Engineer: The target is the intracellular proteinase inhibitor BsuPI domain-containing protein from Bacillus coahuilensis.

Target sequence: MLKKFMYMVSLCLIVLSGCGTTEDSTIEGENGNGHSGIVAGEVESMLEETGDLTYVYTVKNQTEDEIPLSFTSSQRYDFELTNETGEVVYLHSSVTSYLQQLGEETIGQGEMLEYPIDITQVGLESGDYTLKAWMTPTDGPMYDSTIDISVE

Starting minibinder: GYLLYFPVPYPYYSDYNPEDPKDRKYLKFEIGITEDLKLKYDLQVYDPNKEKEKEEFLENFLKLFEKFKKGMSIEEFKKEFHKLILKFIKKLRQ

Here is the predicted structure of the unmutated complex.
């Protein structure tokens, strides 16, 4: 079998898009005044509990630009649970059905995307876990967020 | 159409430098099995130190796919596939 090395270009693109390296790209004309290009915000991701073993994964575009994201399937996000010994005990995508369907999501300036997470039916044993979520655009995982949770 | 389609960009960070996001590694998975039992896949593990783990996963997956072609139910196949994925991720993180 021929090895396929896909360059990590998408990770580099994620960093460039997420870190505001284009902070002074809007400087043409009046933006040459030196402080307009510094005001750009960042993309913020978070996980918040909405109920017992239910959460919302949120990705908020706090930059001054729209953020276009491309997808090769109906998948938009994924999440995993890791136990106290560091073992992944649940990966949502491995038990979810998807459509092979090209798609796009655009996060407008100041807008957010929200994705529900419900682990009530996973069958977790009592203990402490780490919940990690991320978006799944074509170029690789982006906007990860992590919280610790406890299951009684 | 597909009986199984598994499109996972998974964050995997072996040899990862947290001070340089450009030095991150991650797994790209795409596995599709058509209704007429044709297999298409593209598995990219961007870590040369994990080539053995990649090869082991592929060997086990292909054996599972052969069992599926011989009459394993789609539900049983999905359960076994899930187990293979979790084992692979565990080995990538070691």
């Amino acid at each position: 079998m021929l090895k396929k090395f896909m360059y990590m270009v998408s990770l580099c693109l994620i960093v460039l898009s997420g870190c505001g390296t284009t902070e002074d790209s809007t400087i043409e004309g009046e933006n040459g005044n030196g402080h307009s290009g510094i005001v750009a915000g960042e993309v913020e991701s978070m996980l918040e509990e909405t109920g017992d073993l239910t959460y919302v994964y949120t990705v908020k575009n706090q930059t001054e630009d729209e953020i276009p994201l491309s997808f090769t399937s109906s998948q938009r996000y994924d999440f995993e649970l890791t136990n106290e010994t560091g073992e992944v005990v649940y990966l949502h995508s491995s038990v979810t059905s998807y459509l092979q369907q090209l798609g796009e999501e655009t996060i407008g300036q100041g807008e957010m995307l929200e994705y529900p997470i419900d682990i009530t039916q996973v069958g977790l044993e009592s203990g402490d876990y780490t919940l990690k979520a991320w978006m799944t655009p074509t170029d690789g995982p982006m906007y990860d967020s992590t919280i610790d949770i406890s299951v009684e | 159409g597909y009986l199984l389609y598994f499109p996972v960009p998974y964050p995997y960070y072996s040899d990862y430098n947290p001070e340089d996001p450009k030095d991150r590694k991650y797994l790209k998975f795409e596995i599709g099995i058509t209704e007429d039992l044709k297999l298409k896949y593209d598995l990219q593990v961007y870590d040369p130190n994990k080539e053995k783990e990649k090869e082991e996963f592929l060997e086990n997956f292909l054996k599972l796919f052969e069992k599926f072609k011989k009459g394993m139910s789609i539900e049983e196949f999905k359960k076994e596939f899930h187990k293979l994925i979790l084992k692979f991720i565990k080995k990538l993180r070691q």

Analyst: Every structure and binding effect here is a model prediction, and none is an experimental finding.

Engineer: The first trial is P11I, at a binder loop proline resting against target Trp134 and Pro141. How would you characterise the outcome?

Analyst: Predicted binding is essentially unchanged, so the starting design remains the parent sequence. Isoleucine meets target Leu91 instead and the binder shifts. Its Tyr12 picks up target Pro141, while its Tyr2 and Pro9 lose hydrogen bonds and its Tyr5 leaves target Ser73. The gains and losses may cancel.

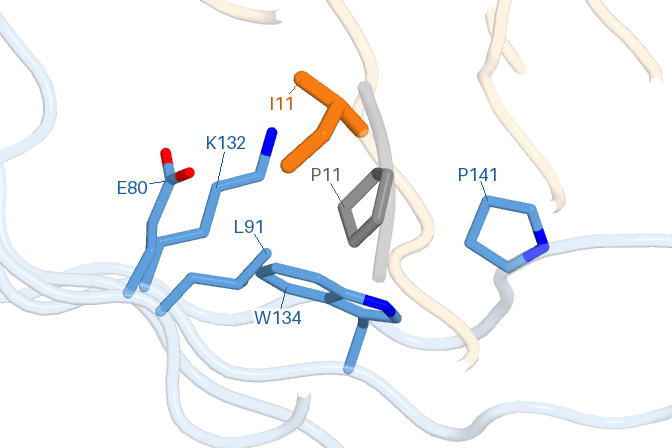
P11I near target Leu91, Trp134 and Pro141, with the old side chain gray, the new one orange and target residues blue. The close-ups each come from a single predicted structure, whose polar contacts are dashed; the text counts only contacts that most of the models share.

Engineer: Binder Tyr5 touches target Ser73 and Gln100, His82 hydrogen-bonds to target Ser94, and Arg93 forms a salt bridge with target Glu80. Does Y5S+H82E+R93K help or hurt?

Analyst: It hurts predicted binding badly, leaving no reliable bound arrangement. Losing the tyrosine ring or adding an acid at 82 could be responsible, but the three substitutions cannot be separated.

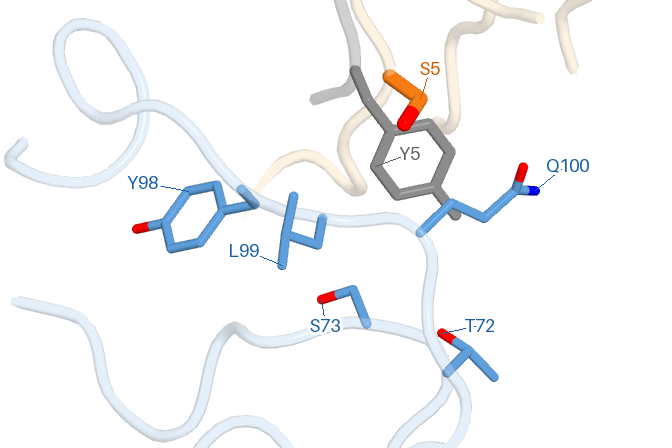
Y5S with target Ser73, Tyr98 and Gln100.

Engineer: Leu86, in the binder's second helix, lies against target Val88 and Val89. With only L86K, how would affinity compare?

Analyst: Predicted affinity is far lower, and the binder has no dependable placement. Two valines offer lysine nothing to compensate for burying its charge, which probably explains the loss.

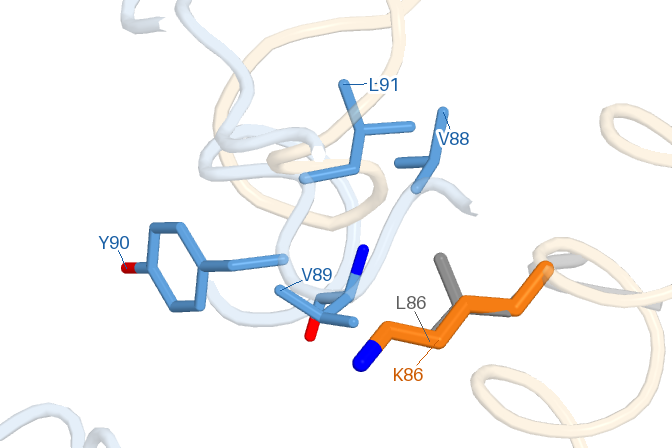
L86K with target Val88 and Val89.

Engineer: Y5F+R24D+L86R changes those same binder residues, Tyr5 and Leu86, plus loop residue Arg24, which has no lasting target contact. How would you describe the impact?

Analyst: Strongly negative, most likely, with no trustworthy complex predicted. Arginine at 86 could repeat lysine's problem, though the other substitutions may contribute.

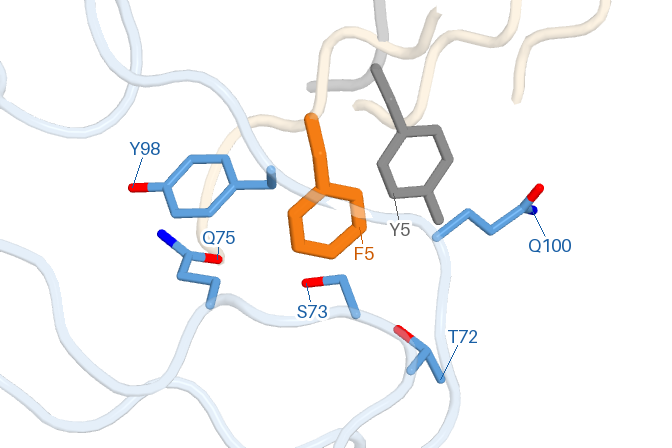
Y5F with target Ser73, Gln75, Tyr98 and Gln100.

Engineer: Binder Phe6 sits against target Ser93 and Ser94, and His82 touches target Ser94 and Val95. Is F6Y+H82Q likely to hurt the interaction?

Analyst: No, the predicted interaction stays about the same, and neither substitution is kept. Tyrosine contacts target Thr96 instead, while glutamine reproduces histidine's contacts, including the Ser94 hydrogen bond. Both could be neutral, or they could offset each other.

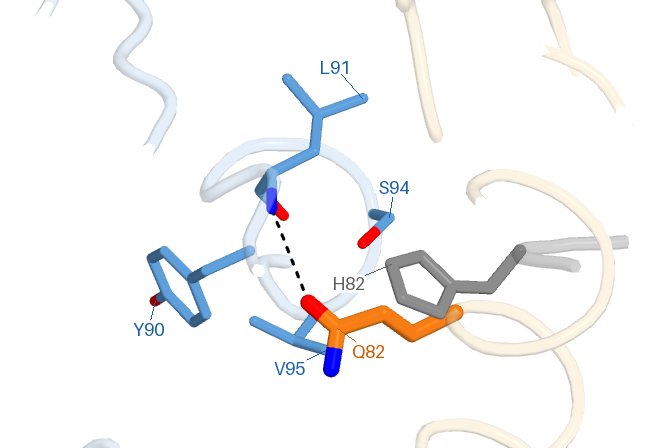
H82Q with target Leu91, Ser94 and Val95.

Engineer: Y5D+F6Y+P9N alters the binder's first strand. Besides Tyr5 and Phe6, it replaces Pro9, which touches target Thr136 and Gly140 and bonds through its backbone to Trp134. Should it keep, gain or lose binding?

Analyst: It is expected to lose a great deal, and no convincing bound position emerges. Trading the ring at 5 for a short acid is a plausible cause, but this trial does not isolate it.

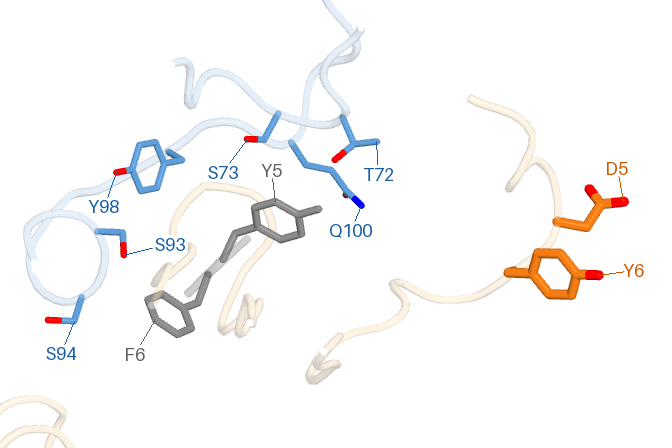
Y5D+F6Y with target Ser73, Ser93, Ser94, Tyr98 and Gln100.

Engineer: How would you characterise Y5N alone, replacing the binder ring that meets target Ser73 and Gln100?

Analyst: Predicted binding is impaired, and the binder's placement becomes uncertain. Asparagine is uncharged, so the loss suggests that tyrosine's size and shape matter here.

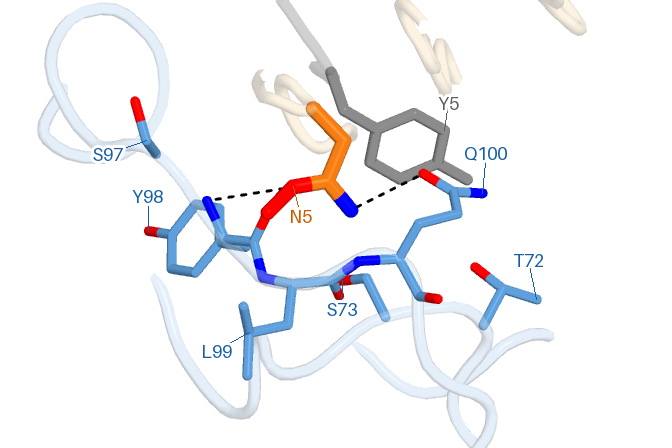
Y5N with target Ser73, Tyr98 and Gln100.

Engineer: Back at binder His82, against target Ser94 and Val95, does H82Q by itself help or hurt?

Analyst: It helps predicted binding, and this becomes the parent sequence. Glutamine keeps both contacts and the Ser94 hydrogen bond. The binder shifts, its Glu30 gaining a hydrogen bond to target Thr72 and its Ile89 leaving target Val88. The flexible amide may allow a better overall fit, a benefit F6Y apparently masked.

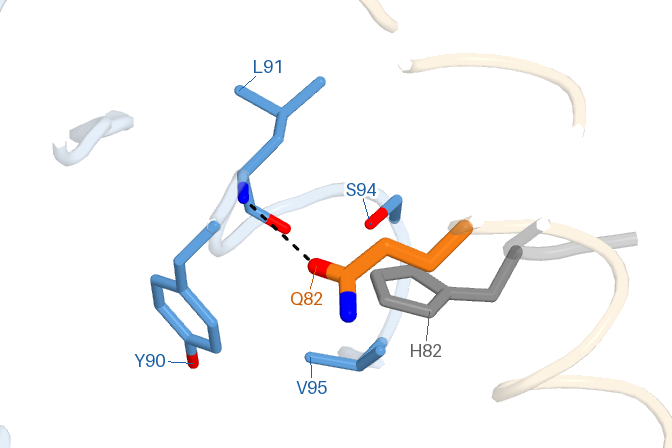
H82Q with target Tyr90, Leu91, Ser94 and Val95.

Engineer: Binder Tyr2 hydrogen-bonds to target Gln100, and Glu30 now bonds to target Thr72. How would affinity with Y2M+E30V compare with the parent sequence?

Analyst: It is predicted to be lower. Neither new residue stays in touch with the target, and binder Tyr26 loses its bond to the backbone of target Asp139. Nonpolar side chains cannot replace those polar links, though the blame cannot be apportioned.

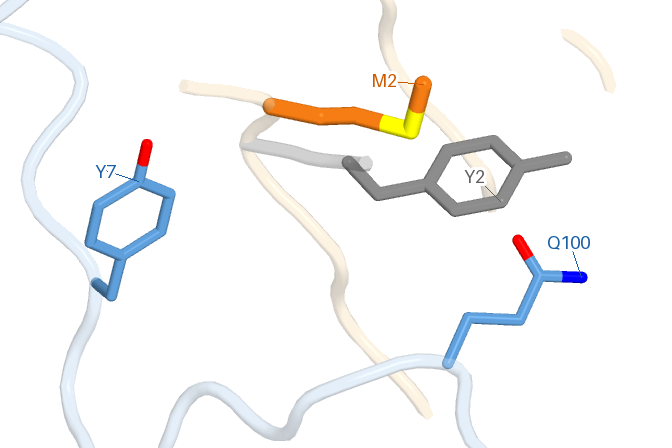
Y2M with target Tyr7 and Gln100.

Engineer: Binder Tyr16 has no stable contact, Lys78 grazes target Ser94, Val95 and Ser97, and Leu86 covers the valine pair. What is the impact of Y16D+K78R+L86H?

Analyst: Negative, according to the prediction. The binder shifts, with Asp16 unengaged and Arg78 only skimming the surface. His86 retains both valines and adds a hydrogen bond to target Val88's backbone. A more polar residue may suit that patch poorly, but it is only one of three changes.

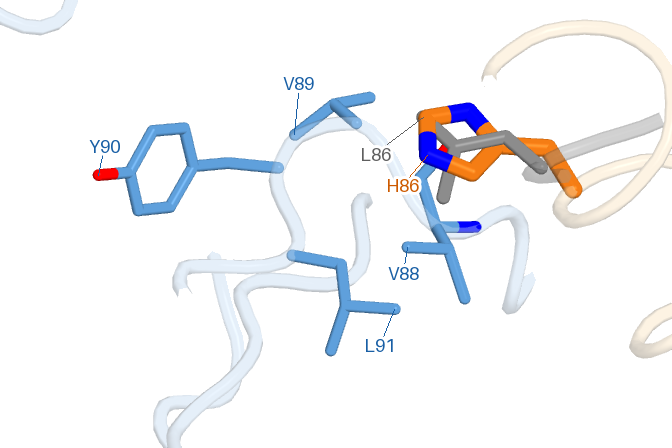
L86H with target Val88 and Val89.

Engineer: In this parent sequence, Tyr5 touches target Ser73, Tyr98 and Gln100 and pairs backbone to backbone with Tyr98. Is Y5F alone likely to hurt?

Analyst: Yes, it is predicted to hurt. Phenylalanine preserves all those contacts, so they do not explain the loss. The hydroxyl seems to matter as well as the ring.

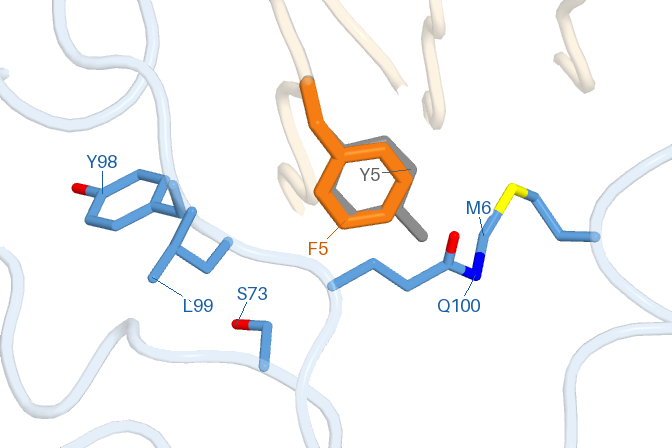
Y5F with target Ser73, Tyr98 and Gln100.

Engineer: Ile74, in the binder's second helix, touches target Leu2. Should I74F keep, gain or lose binding?

Analyst: It is expected to lose binding. Phenylalanine leaves Leu2 and just brushes target Ser97. The larger ring may be what shifts the binder, and added contacts from binder Pro9 to target Gly140 and Pro141 do not compensate.

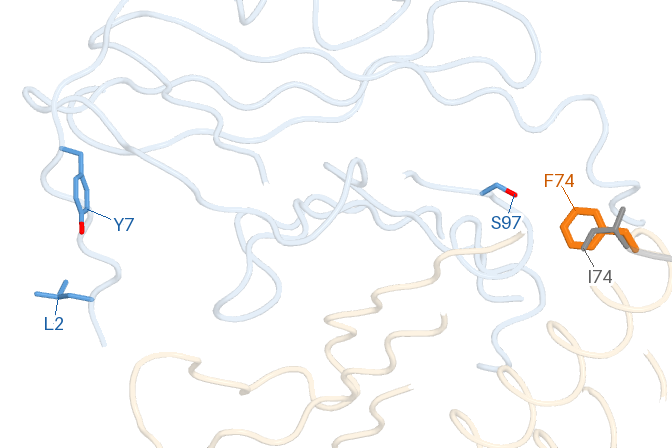
I74F with target Leu2, Tyr7 and Ser97.

Engineer: How would you characterise Y5E, at the binder tyrosine beside target Ser73, Tyr98 and Gln100?

Analyst: Predicted binding is severely impaired, with no credible docked arrangement. Glutamate removes the ring and brings a charge to uncharged neighbours, probably making it a worse fit than asparagine or phenylalanine.

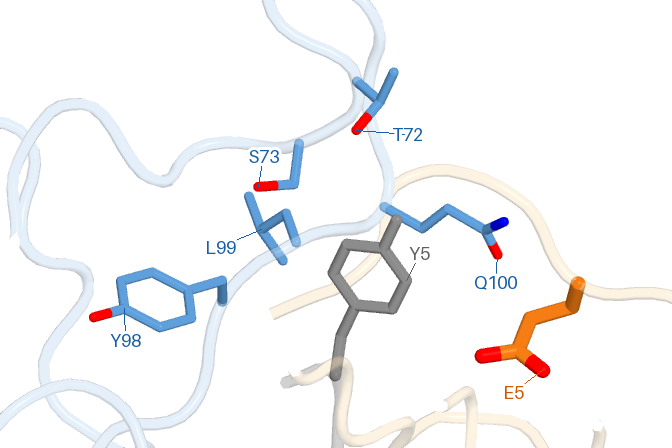
Y5E with target Ser73, Tyr98 and Gln100.

Engineer: Binder Arg24 hydrogen-bonds to the backbone of target Pro141 in the current parent sequence. Does R24N help or hurt?

Analyst: It hurts, by prediction. Asparagine makes no lasting contact, the binder shifts, and its Tyr26 loses the bond to target Asp139. The shorter side chain probably cannot reach this target loop.

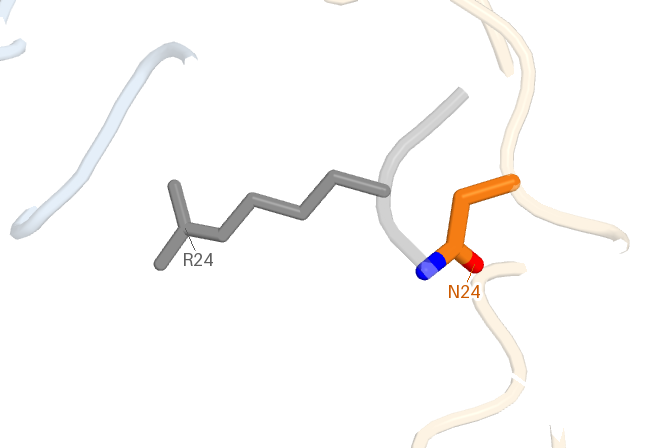
R24N on the binder, with no target residue close enough to be drawn.

Engineer: Binder Pro7 touches target Ser73 and Tyr98, and bonds through its backbone to Gln75. Pro9 meets target Trp134 and Thr136, while Leu27 has no regular contact. How would affinity with P7N+P9N+L27F compare?

Analyst: Predicted affinity is much higher, making this the parent sequence. Asn7 keeps the Gln75 bond and adds one to target Ser73, Asn9 retains proline's contacts, and Phe27 stays off the target. Binder Tyr5 gains a backbone bond to target Ser97, and binder Ile85 meets target Ser94. Removing two prolines may let the strand settle against this polar surface, but no single substitution can take the credit.

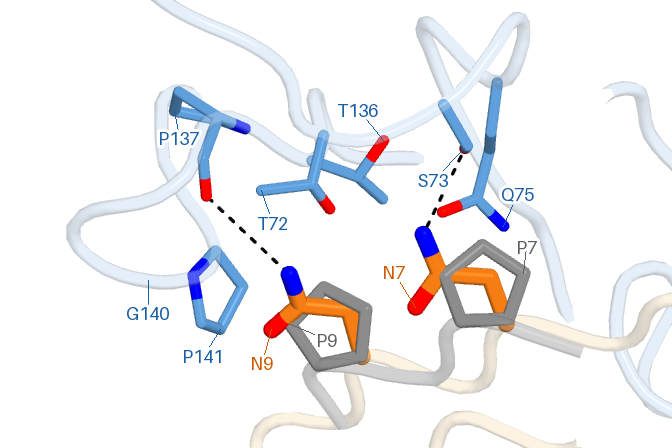
P7N+P9N with target Ser73, Gln75 and Thr136.

Engineer: Binder Ile74 now has no persistent target contact. How would you describe the impact of I74V?

Analyst: Negligible in the prediction, so isoleucine stays. Valine is also unengaged, although binder Tyr16 gains contact with target Pro141. Trimming a side chain away from the interface probably changes little.

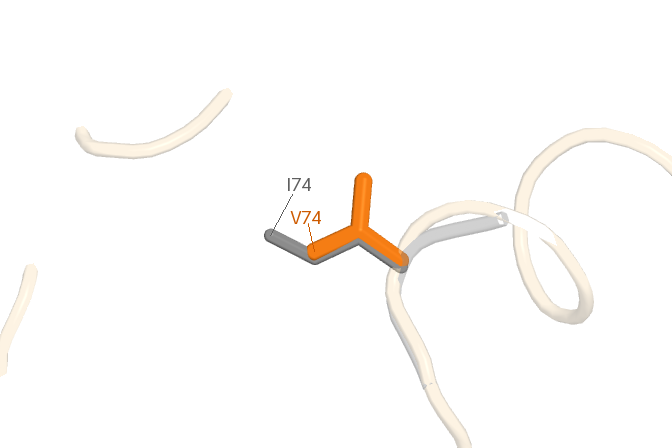
I74V on the binder, with no target residue near enough to be drawn.

Engineer: Binder Tyr10 hydrogen-bonds to target Glu80 and nestles against Leu91 and Trp134. Is Y10R likely to hurt?

Analyst: Yes, predicted binding weakens. Arginine forms a salt bridge with Glu80 and still touches Leu91, but loses Trp134. Tyrosine probably does better because it serves both the acid and its hydrophobic neighbours.

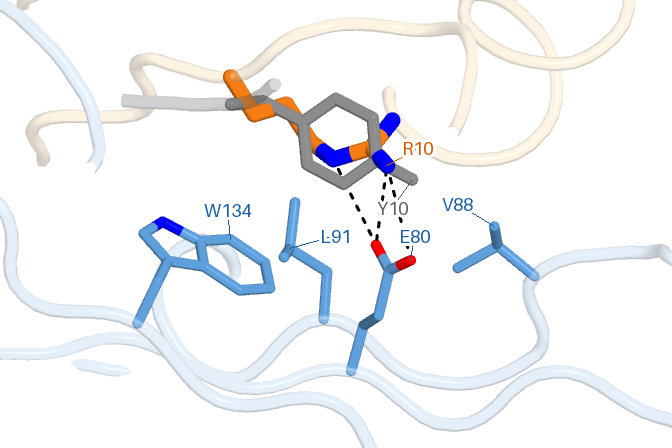
Y10R with target Glu80, Leu91 and Trp134.

Engineer: Binder Phe6 now lies against target Ser94 and Thr96, and loop residue Ser14 has no consistent contact. Should F6L+S14D keep, gain or lose binding?

Analyst: It is expected to gain binding, and both substitutions carry forward. Leucine only lightly touches target Ser93, Ser94, Thr96 and Ser97, Asp14 is unengaged, and binder Tyr2 recovers its hydrogen bond to target Gln100. Less bulk at 6 may ease the fit, though an indirect effect of Asp14 is also possible.

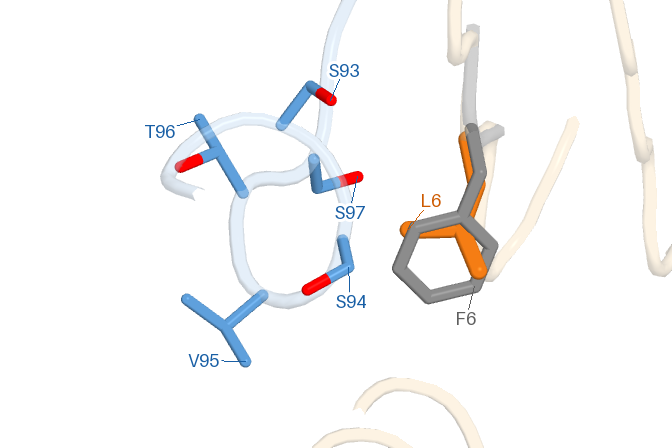
F6L with target Ser93, Ser94, Thr96 and Ser97.

Engineer: Which design is best overall?

Analyst: The one carrying F6L+P7N+P9N+S14D+L27F+H82Q. It is predicted to bind far better than the start, with a confidently modelled interface.

Final sequence: GYLLYLNVNYPYYDDYNPEDPKDRKYFKFEIGITEDLKLKYDLQVYDPNKEKEKEEFLENFLKLFEKFKKGMSIEEFKKEFQKLILKFIKKLRQ

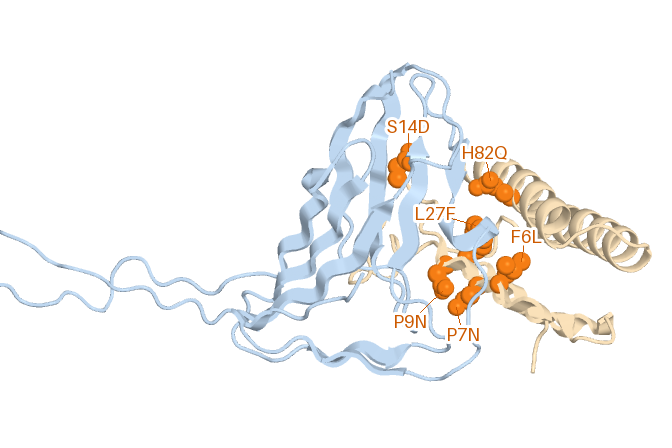
The final complex, with the target pale blue, the binder pale orange and side chains that differ from the start as orange spheres.

Engineer: What does this target want from a binder?

Analyst: The predictions favor two tyrosines on the binder's first strand. Tyr5 lies against target Ser73 and the stretch from Ser97 to Gln100, and every variant replacing it fares worse. Tyr10 links target Glu80 with Leu91 and Trp134. Between them, asparagines at 7 and 9 and leucine at 6 are favored, though only as parts of combined substitutions.

On the binder's second helix, the predictions favor a neutral hydrogen-bonding glutamine at 82, facing target Ser94, and hydrophobic leucine at 86, over target Val88 and Val89. Binder Lys90 adds a salt bridge to target Glu87, whose value is untested. Around the edges, it looks best to retain binder Tyr2 and Glu30 for their bonds to target Gln100 and Thr72, and a long arginine at 24.

The predictions argue against charge at binder positions 5 and 86, a bulky ring at 74, and giving up the aromatic contact at 10 for a salt bridge.